Student: The target is 2-C-methyl-D-erythritol 4-phosphate cytidylyltransferase (IspD) from Wigglesworthia glossinidia brevipalpis: MINHPEIIVIFPAAGIGKRMGYKYPKQYIKIKNKTILEHSISLFIDKIYVKKILIAINKKDYWFNKLSILKNKKINIVIGGKSRTESVISALKFVSKVDWVLVHDAVRPCLHKNDLNKLLKVINISPFGAILAAPIYDTVKKSYGNFISHTIKRNKLWRALTPQLFNLKILINCLKIITSKGEIITDESSALEKCGYKLNLVHGRSDNIKITYPEDLNFANFFINNIKE

The starting antibody Fv is: VH: QVQLVQSGAEVKKPGSSVKVSCKASGGTFSNYAMHWVRQAPGQGLEWIGYIIPIFGIASYNQKFKDKATITADESTNTAYMELSSLRSEDTAVYYCARASYRGEEFLFDYWGQGTLVTVSS VL: DIQMTQSPSTLSASVGDRVTITCSASSSISNMHWYQQKPGKAPKLLIYAASSLESGVPARFSGSGSGTEFTLTISSLQPDDFATYYCQQHNSKIYTFGQGTKVEVK

Structure prediction before any mutation:
Amino acid sequence: MINHPEIIVIFPAAGIGKRMGYKYPKQYIKIKNKTILEHSISLFIDKIYVKKILIAINKKDYWFNKLSILKNKKINIVIGGKSRTESVISALKFVSKVDWVLVHDAVRPCLHKNDLNKLLKVINISPFGAILAAPIYDTVKKSYGNFISHTIKRNKLWRALTPQLFNLKILINCLKIITSKGEIITDESSALEKCGYKLNLVHGRSDNIKITYPEDLNFANFFINNIKE
Amino acid sequence: QVQLVQSGAEVKKPGSSVKVSCKASGGTFSNYAMHWVRQAPGQGLEWIGYIIPIFGIASYNQKFKDKATITADESTNTAYMELSSLRSEDTAVYYCARASYRGEEFLFDYWGQGTLVTVSS
Amino acid sequence: DIQMTQSPSTLSASVGDRVTITCSASSSISNMHWYQQKPGKAPKLLIYAASSLESGVPARFSGSGSGTEFTLTISSLQPDDFATYYCQQHNSKIYTFGQGTKVEVK
């Protein structure tokens, strides 16, 4: 009899990284002979509690099929949509027989194992889920056009990171409700928030960066070298 | 390299219980399954169950679900197996083994030295 | 549950013989692993994923098979090879050993 949680991991990877200046999606840029996508997946591959990894790719993605990671039987692809939310919904259509889902950015290659472990332990204390998050260190300004409106008090403000952990049934239901209302969300946790569910914040490392601009490649190269077990 | 060191041999009376320990060193403990396998004298290997330490929840072979209790302590990198209501047929060498990921399968590449549990009156 | 049946249960052989051990599964499995166990010792991983040799395992050992039928072969038996051999699989989260094959001196 199997009693431990089983998890499916979803990577929304249908985006195009125009800000990086490359002619192909930024998740396929290599650092230390592996693509950013492969680095972002690597922590999850060898975990007995990870049943399946679903990667939502662009319908015009011609680069994924060249990756050796396709040989791994845990890896499955789905065609994503025009938005992050649609890509996650497309992947969720192929999720069954698990209670928990992780959603992780395809361009966060610097996740530490200890952060993943802290996040996963929330399964023992919450019926809903949690996100990794880090405190905001810089002063935050609200704008009015090109002018400063005012400073936002940064106490109790957090940068949302991934992975994000969700109860499967709740996530599916919340995403259905949000999309039926035409609401725009920036991450999956906001769908649960809008449906009234209380998600845990799990303090994650600030070096769990999302690669967005060319200079982030240098930071990622450094942080990957310093990932600790 | 991973090393698994088990507690010493035990002699127990029928009806009692025993707790066998398995301390891991030289590698990651929390994310990998720790398995227990037994071998009665002159017999083959029987899989008992496993635990994934970060969840603290064990999974069991149906044969052993009412016999064995598997736990783990992340602070000491130690897995435990407690056997209850011991009978003479529970006399065996008990091994811990760590599952490692290779060839897209989990397999037992690290074993403890074994703990002999003898049940006699 | 998948049943694993090894054949033969006991095999008498001489140094230099080619030894073949089979393992049959009651239903199709994705991979089979082979372990060697000497008296008083813990099992030792020999072959994983049906055909891949573990580090330090001599080339005289080989594995093959898929689906329900798997074979361990020792091309030229050596004195160090007299031992008991177990096949092992898991389907999802249940782990099953074969009953073992003892290779003993003829």

Every structure and effect on binding here comes from computation, not experiment.

With H: and L: marking the heavy and light chains, each numbered sequentially, what does H:Y101I do to predicted affinity?

Tutor: H:Tyr101 sits in CDR-H3, with unknown contacts because the starting design has no reliable placement on the target. The mutation lowers predicted affinity and is dropped. The variant's placement is also uncertain, so no contact explains the loss.

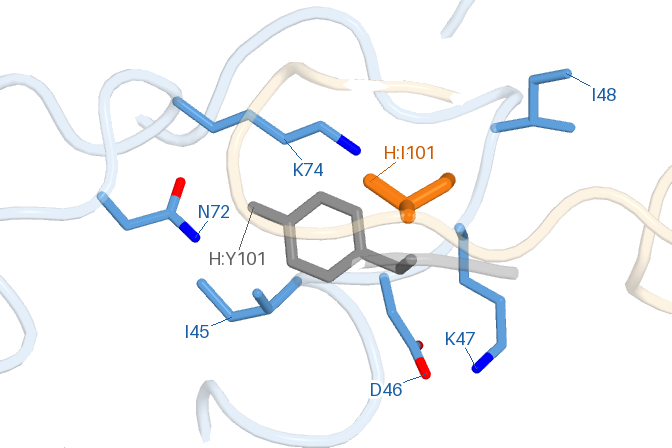
H:Y101I near target Ile45, Asp46 and Asn72, with the old side chain gray, the new one orange and target residues blue. The close-ups each come from a single predicted structure, whose polar contacts are dashed; the discussion ignores those that don't recur across predictions.

Student: Would H:F106L be expected to raise or lower binding?

Tutor: H:Phe106, also in CDR-H3, likewise has no assignable partners. Leucine is predicted to lower binding, so phenylalanine stays. The aromatic ring may matter, but there is no dependable pose to check.

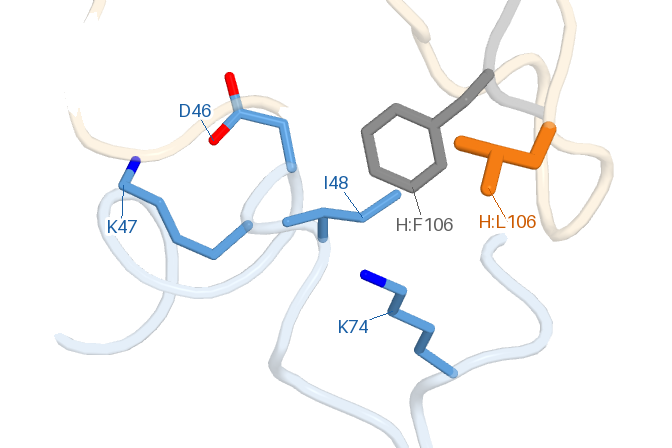
H:F106L beside target Asp46, Lys47, Ile48 and Lys74.

Student: Give me a call on H:F106Y: keep, cut, or indifferent?

Tutor: This adds a hydroxyl to the same ring. Keep; predicted binding improves, and this becomes the working design. H:Tyr106 rests against target Ile48 and hydrogen-bonds to target Lys74. Tyrosine probably suits this spot by combining a packing surface with a polar tip, which phenylalanine and leucine lack.

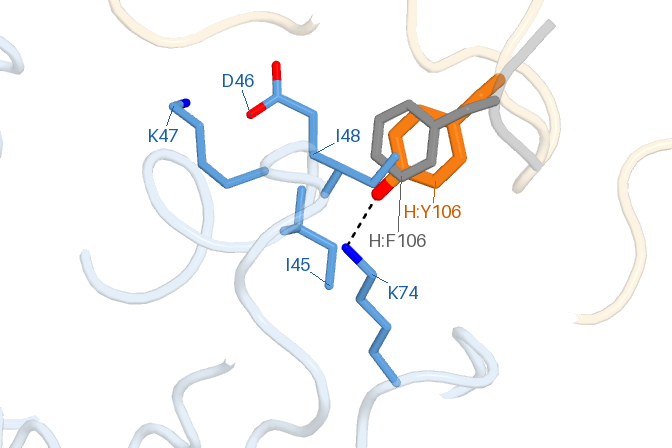
H:F106Y with target Lys47, Ile48 and Lys74.

Student: Is H:I54W predicted to bind any differently from the working design?

Tutor: H:Ile54, in CDR-H2, nestles among target Tyr49, Asn117, Leu120 and Lys121. With tryptophan, modelled binding is far weaker, so isoleucine stays. No reliable pose remains, suggesting that the bulky indole cannot fit where the compact hydrophobic side chain does.

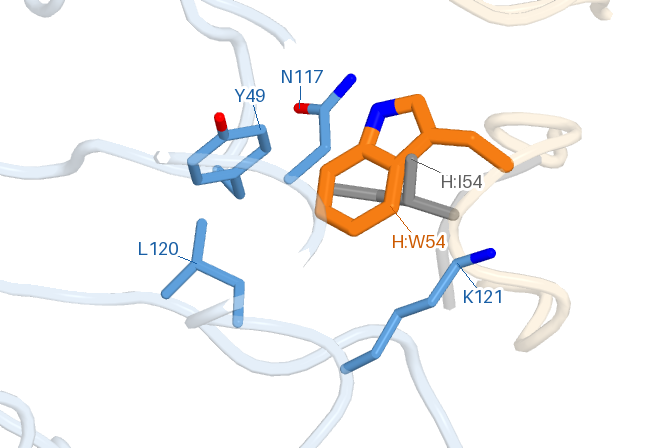
H:I54W among target Tyr49, Asn117, Leu120 and Lys121.

Student: Predict the consequence of H:N31E plus L:Y95L for target engagement.

Tutor: H:Asn31, in CDR-H1, lies against target Lys47 and hydrogen-bonds to target Tyr49 and Asn117. L:Tyr95, in CDR-L3, only grazes target Ile48. Predicted engagement is weaker, and neither mutation is kept.

H:Glu31 still touches target Lys47 and forms a salt bridge with target Lys113, but loses asparagine's hydrogen bonds. L:Leu95 makes no lasting contact. Among other shifts, H:Tyr32 loses its hydrogen bond to target Asp46. The lost bonds may outweigh the new bridge, though either mutation could be responsible.

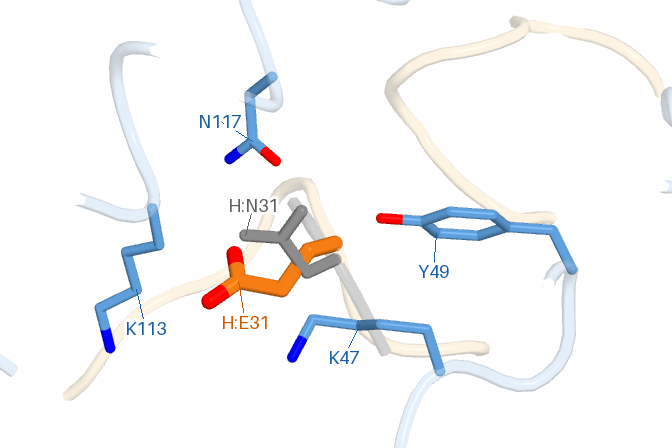
H:N31E with target Lys47, Tyr49, Lys113 and Asn117.

Student: Should H:N31D with L:K93L be considered a downgrade?

Tutor: H:Asn31 again starts against target Lys47, Tyr49 and Asn117. L:Lys93, in CDR-L3, touches target Ile2 and Ile48 and forms a salt bridge with target Glu6. The pair is a large predicted upgrade, and both join the working design.

H:Asp31 contacts target Lys47, Lys113 and Asn117, with a salt bridge to the first. L:Leu93 gives up lysine's bridge but keeps both isoleucines, and H:Ile54 gains a backbone hydrogen bond to target Asn124. A short acid plausibly suits the lysines, and leucine the nonpolar patch, but this round cannot divide the credit.

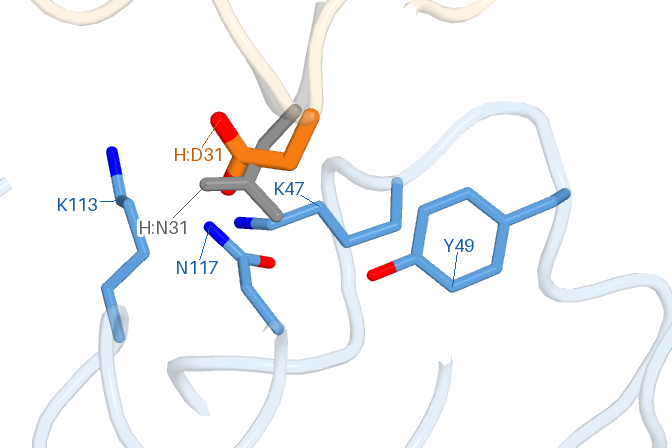
H:N31D with target Lys47, Tyr49, Lys113 and Asn117.

Student: What does H:A99S do to computed affinity?

Tutor: H:Ala99, in CDR-H3, has no consistent contact with the target. Predicted affinity holds about steady, so alanine stays. Serine makes no lasting contact either. Elsewhere, H:Glu104 gains a hydrogen bond to target Asn72, H:Tyr106 meets target Lys47 and H:Tyr32 meets target Lys113, without evident benefit.

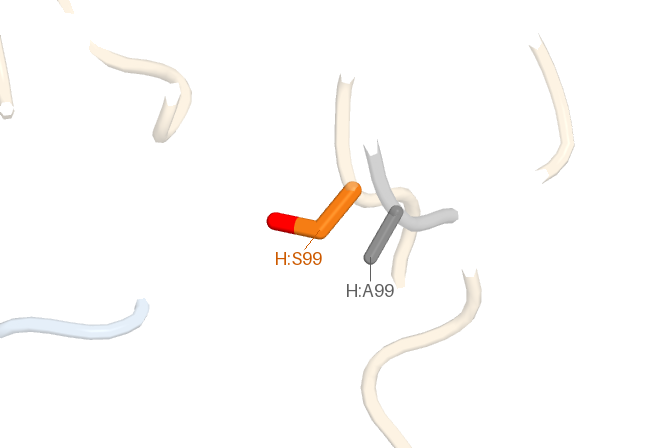
H:A99S, with no target residue close enough to be drawn.

Student: Would H:A99N be expected to raise or lower binding?

Tutor: It replaces the same noncontacting alanine with a larger amide. Predicted binding is essentially unchanged, and the mutation is not kept. H:Asn99 just brushes target Ile48, while hydrogen bonds disappear between H:Tyr32 and target Lys113, and between H:Glu104 and the target's Asn72 backbone. A neutral polar group seems to offer little here.

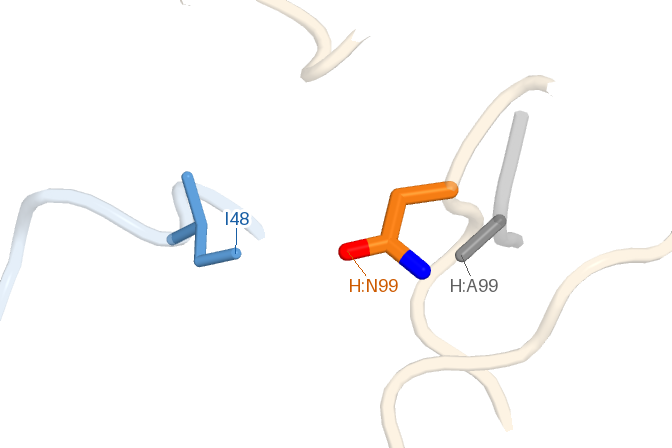
H:A99N near target Ile48.

Student: Keep, cut, or indifferent on H:I54H?

Tutor: H:Ile54 fills its niche among target Tyr49, Asn117, Leu120 and Lys121, with its backbone bonded to target Asn124. Cut; predicted binding worsens sharply. The antibody can no longer be placed with confidence. A flat, polar imidazole is presumably a poor substitute for a branched hydrocarbon.

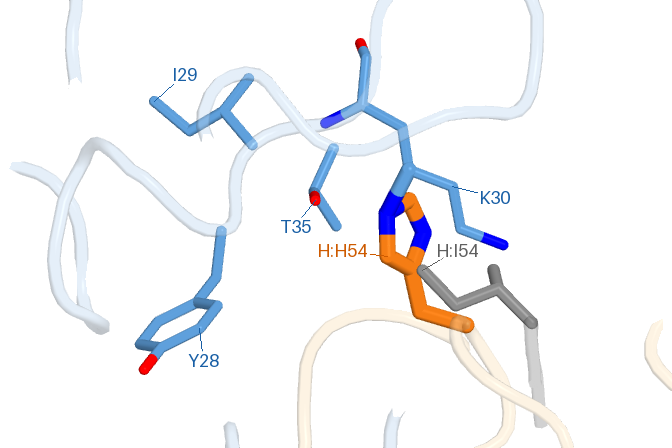
H:I54H, with the old binder laid onto the new pose, near target Tyr28, Ile29, Lys30 and Thr35.

Student: Is H:E105D predicted to bind any differently?

Tutor: H:Glu105, in CDR-H3, makes only glancing contact with target Lys73. The variant is expected to bind more weakly, so glutamate stays. The shorter aspartate has no stable partner. Some contacts appear elsewhere, but H:Tyr32, H:Ile54 and H:Glu104 each lose a hydrogen bond. Reach toward the lysine may matter, although so faint a contact is a thin explanation.

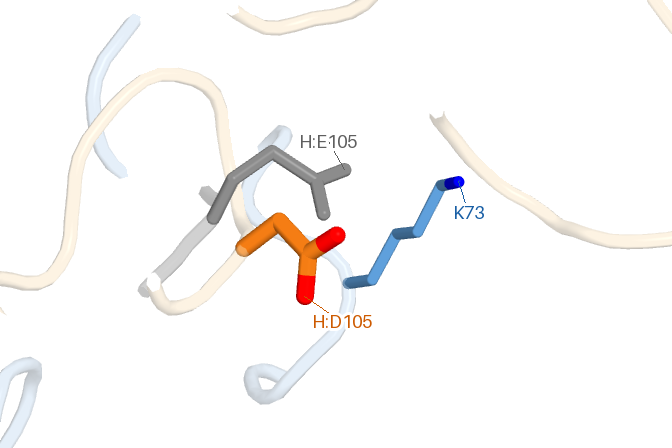
H:E105D near target Lys73.

Student: What do you predict for target engagement with H:A99D?

Tutor: H:Ala99 still has no regular partner on the target. Engagement is expected to be stronger, and aspartate enters the working design. It only skims target Ile48. H:Glu104 gains a hydrogen bond to target Asn72 and H:Tyr106 meets target Lys47, while H:Tyr32 and H:Ile54 lose their bonds to target Lys113 and Asn124, respectively.

Serine brings those same gains and asparagine the same light touch, so contacts do not explain the improvement. Negative charge may be the difference, given the target's many lysines around this site.

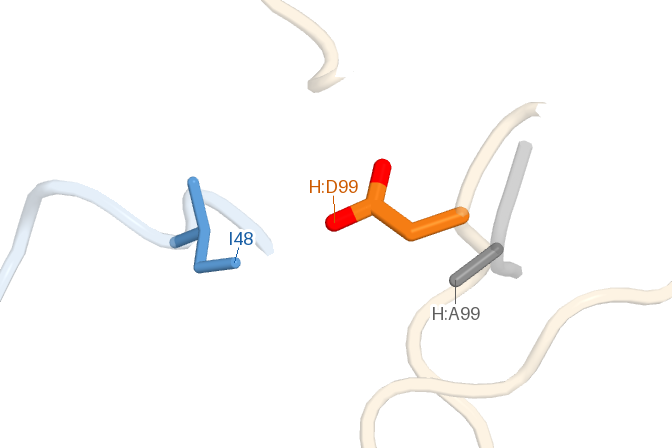
H:A99D near target Ile48.

Student: Is H:Y32A together with H:E104L a downgrade from the working design?

Tutor: H:Tyr32, in CDR-H1, leans on target Asp46 and hydrogen-bonds to it. H:Glu104, in CDR-H3, lies against target Asn72 and Lys73, bonding to both backbones and the asparagine side chain. The pair is a predicted downgrade and is dropped.

H:Ala32 loses steady contact, and H:Leu104 touches target Lys71 instead. Neither new side chain can hydrogen-bond, which probably explains the loss, though their separate costs are unknown.

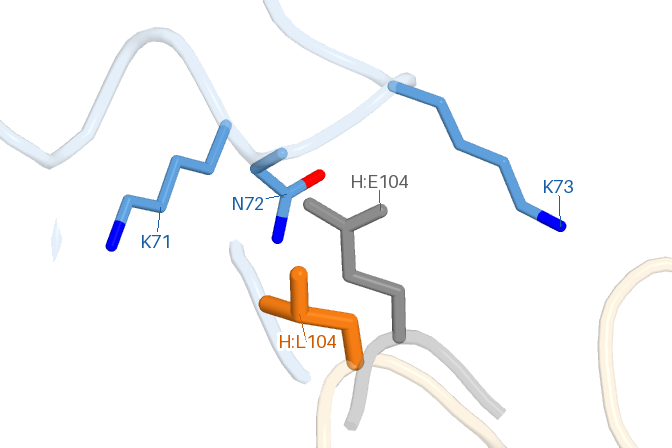
H:E104L beside target Lys71, Asn72 and Lys73.

Student: What does H:I54E do to predicted affinity?

Tutor: H:Ile54 remains tucked against target Tyr49, Asn117, Leu120 and Lys121. Glutamate greatly lowers computed affinity and is discarded. The pose becomes unreliable. Despite the nearby lysine, this niche appears to need nonpolar packing, and burying a charge there would be costly.

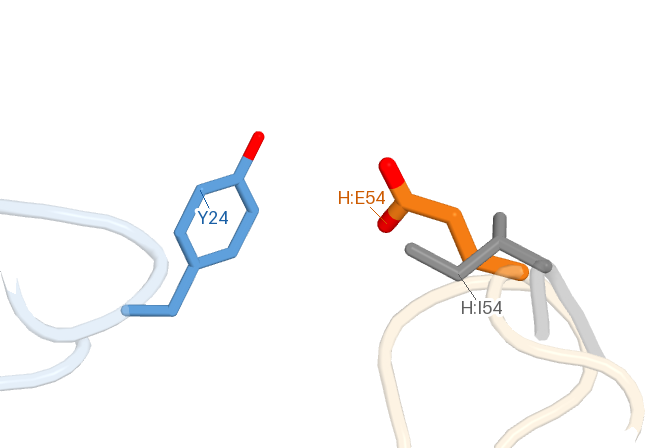
H:I54E, with the old binder laid onto the new pose, near target Tyr24.

Student: Is H:Y101K expected to raise or lower binding?

Tutor: In the working design, H:Tyr101 lies against target Ile45 and Asp46 and hydrogen-bonds to target Asn72. Lysine lowers modelled binding, so tyrosine stays.

H:Lys101 forms a salt bridge with target Asp46 and bonds to the target's Ile45 backbone, but sits near the like charge of target Lys74. H:Tyr32 and H:Glu104 also each lose a hydrogen bond. Repulsion may contribute, but since isoleucine also fares worse in the starting design, tyrosine's ring and hydroxyl probably matter in themselves.

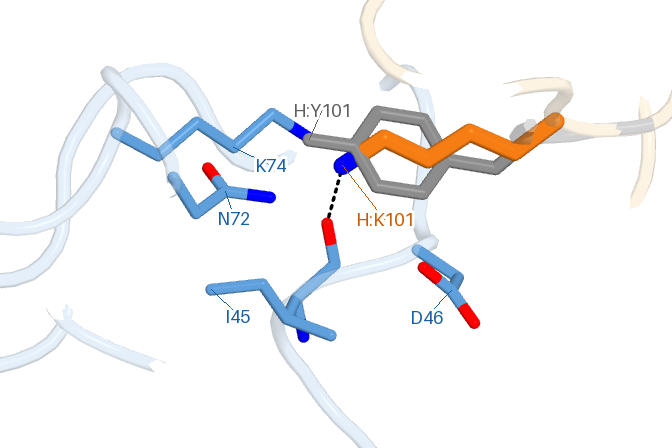
H:Y101K with target Ile45, Asp46, Asn72 and Lys74.

Student: Which design ranks best overall?

Tutor: The one carrying H:N31D, H:A99D, H:F106Y and L:K93L. It has a confidently modelled interface and is predicted to bind far better than the start.

Its sequence is: VH: QVQLVQSGAEVKKPGSSVKVSCKASGGTFSDYAMHWVRQAPGQGLEWIGYIIPIFGIASYNQKFKDKATITADESTNTAYMELSSLRSEDTAVYYCARDSYRGEEYLFDYWGQGTLVTVSS VL: DIQMTQSPSTLSASVGDRVTITCSASSSISNMHWYQQKPGKAPKLLIYAASSLESGVPARFSGSGSGTEFTLTISSLQPDDFATYYCQQHNSLIYTFGQGTKVEVK

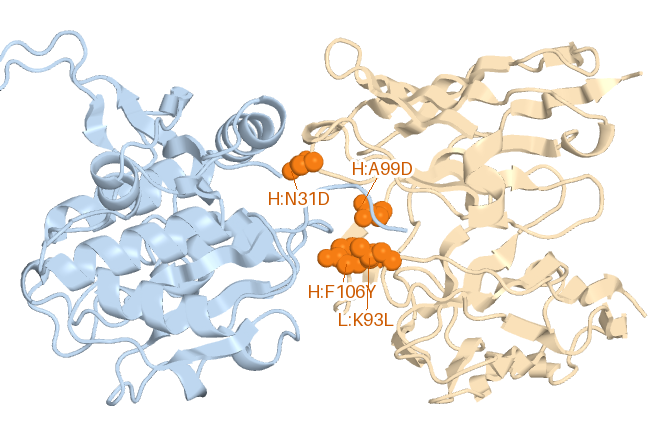
The whole final complex, with the target pale blue, the binder pale orange and side chains that differ from the start as orange spheres.

Student: What does this target want from a binder?

Tutor: The predictions favor a hydrophobic center. H:Ile54 and H:Phe55 cover target Tyr49 and Leu120, while H:Ile52, H:Tyr106 and L:Leu93 gather around target Ile48.

Around it, they favor hydrogen bonds and acids: tyrosines at H:101 and H:106 reaching target Asn72 and Lys74, glutamate at H:105, and aspartate at H:99 despite its scant contact. H:Asp31 facing target Lys47, H:Tyr32 facing target Asp46 and H:Glu104 facing target Asn72 and Lys73 fit this pattern, though their support, like that for L:Leu93, comes from paired mutations.

Above all, they disfavor replacing H:Ile54 with something bulky, polar or charged. They also argue against giving up the rings at H:101 and H:106, shortening H:Glu105, or counting on a new salt bridge to repay lost packing and hydrogen bonds.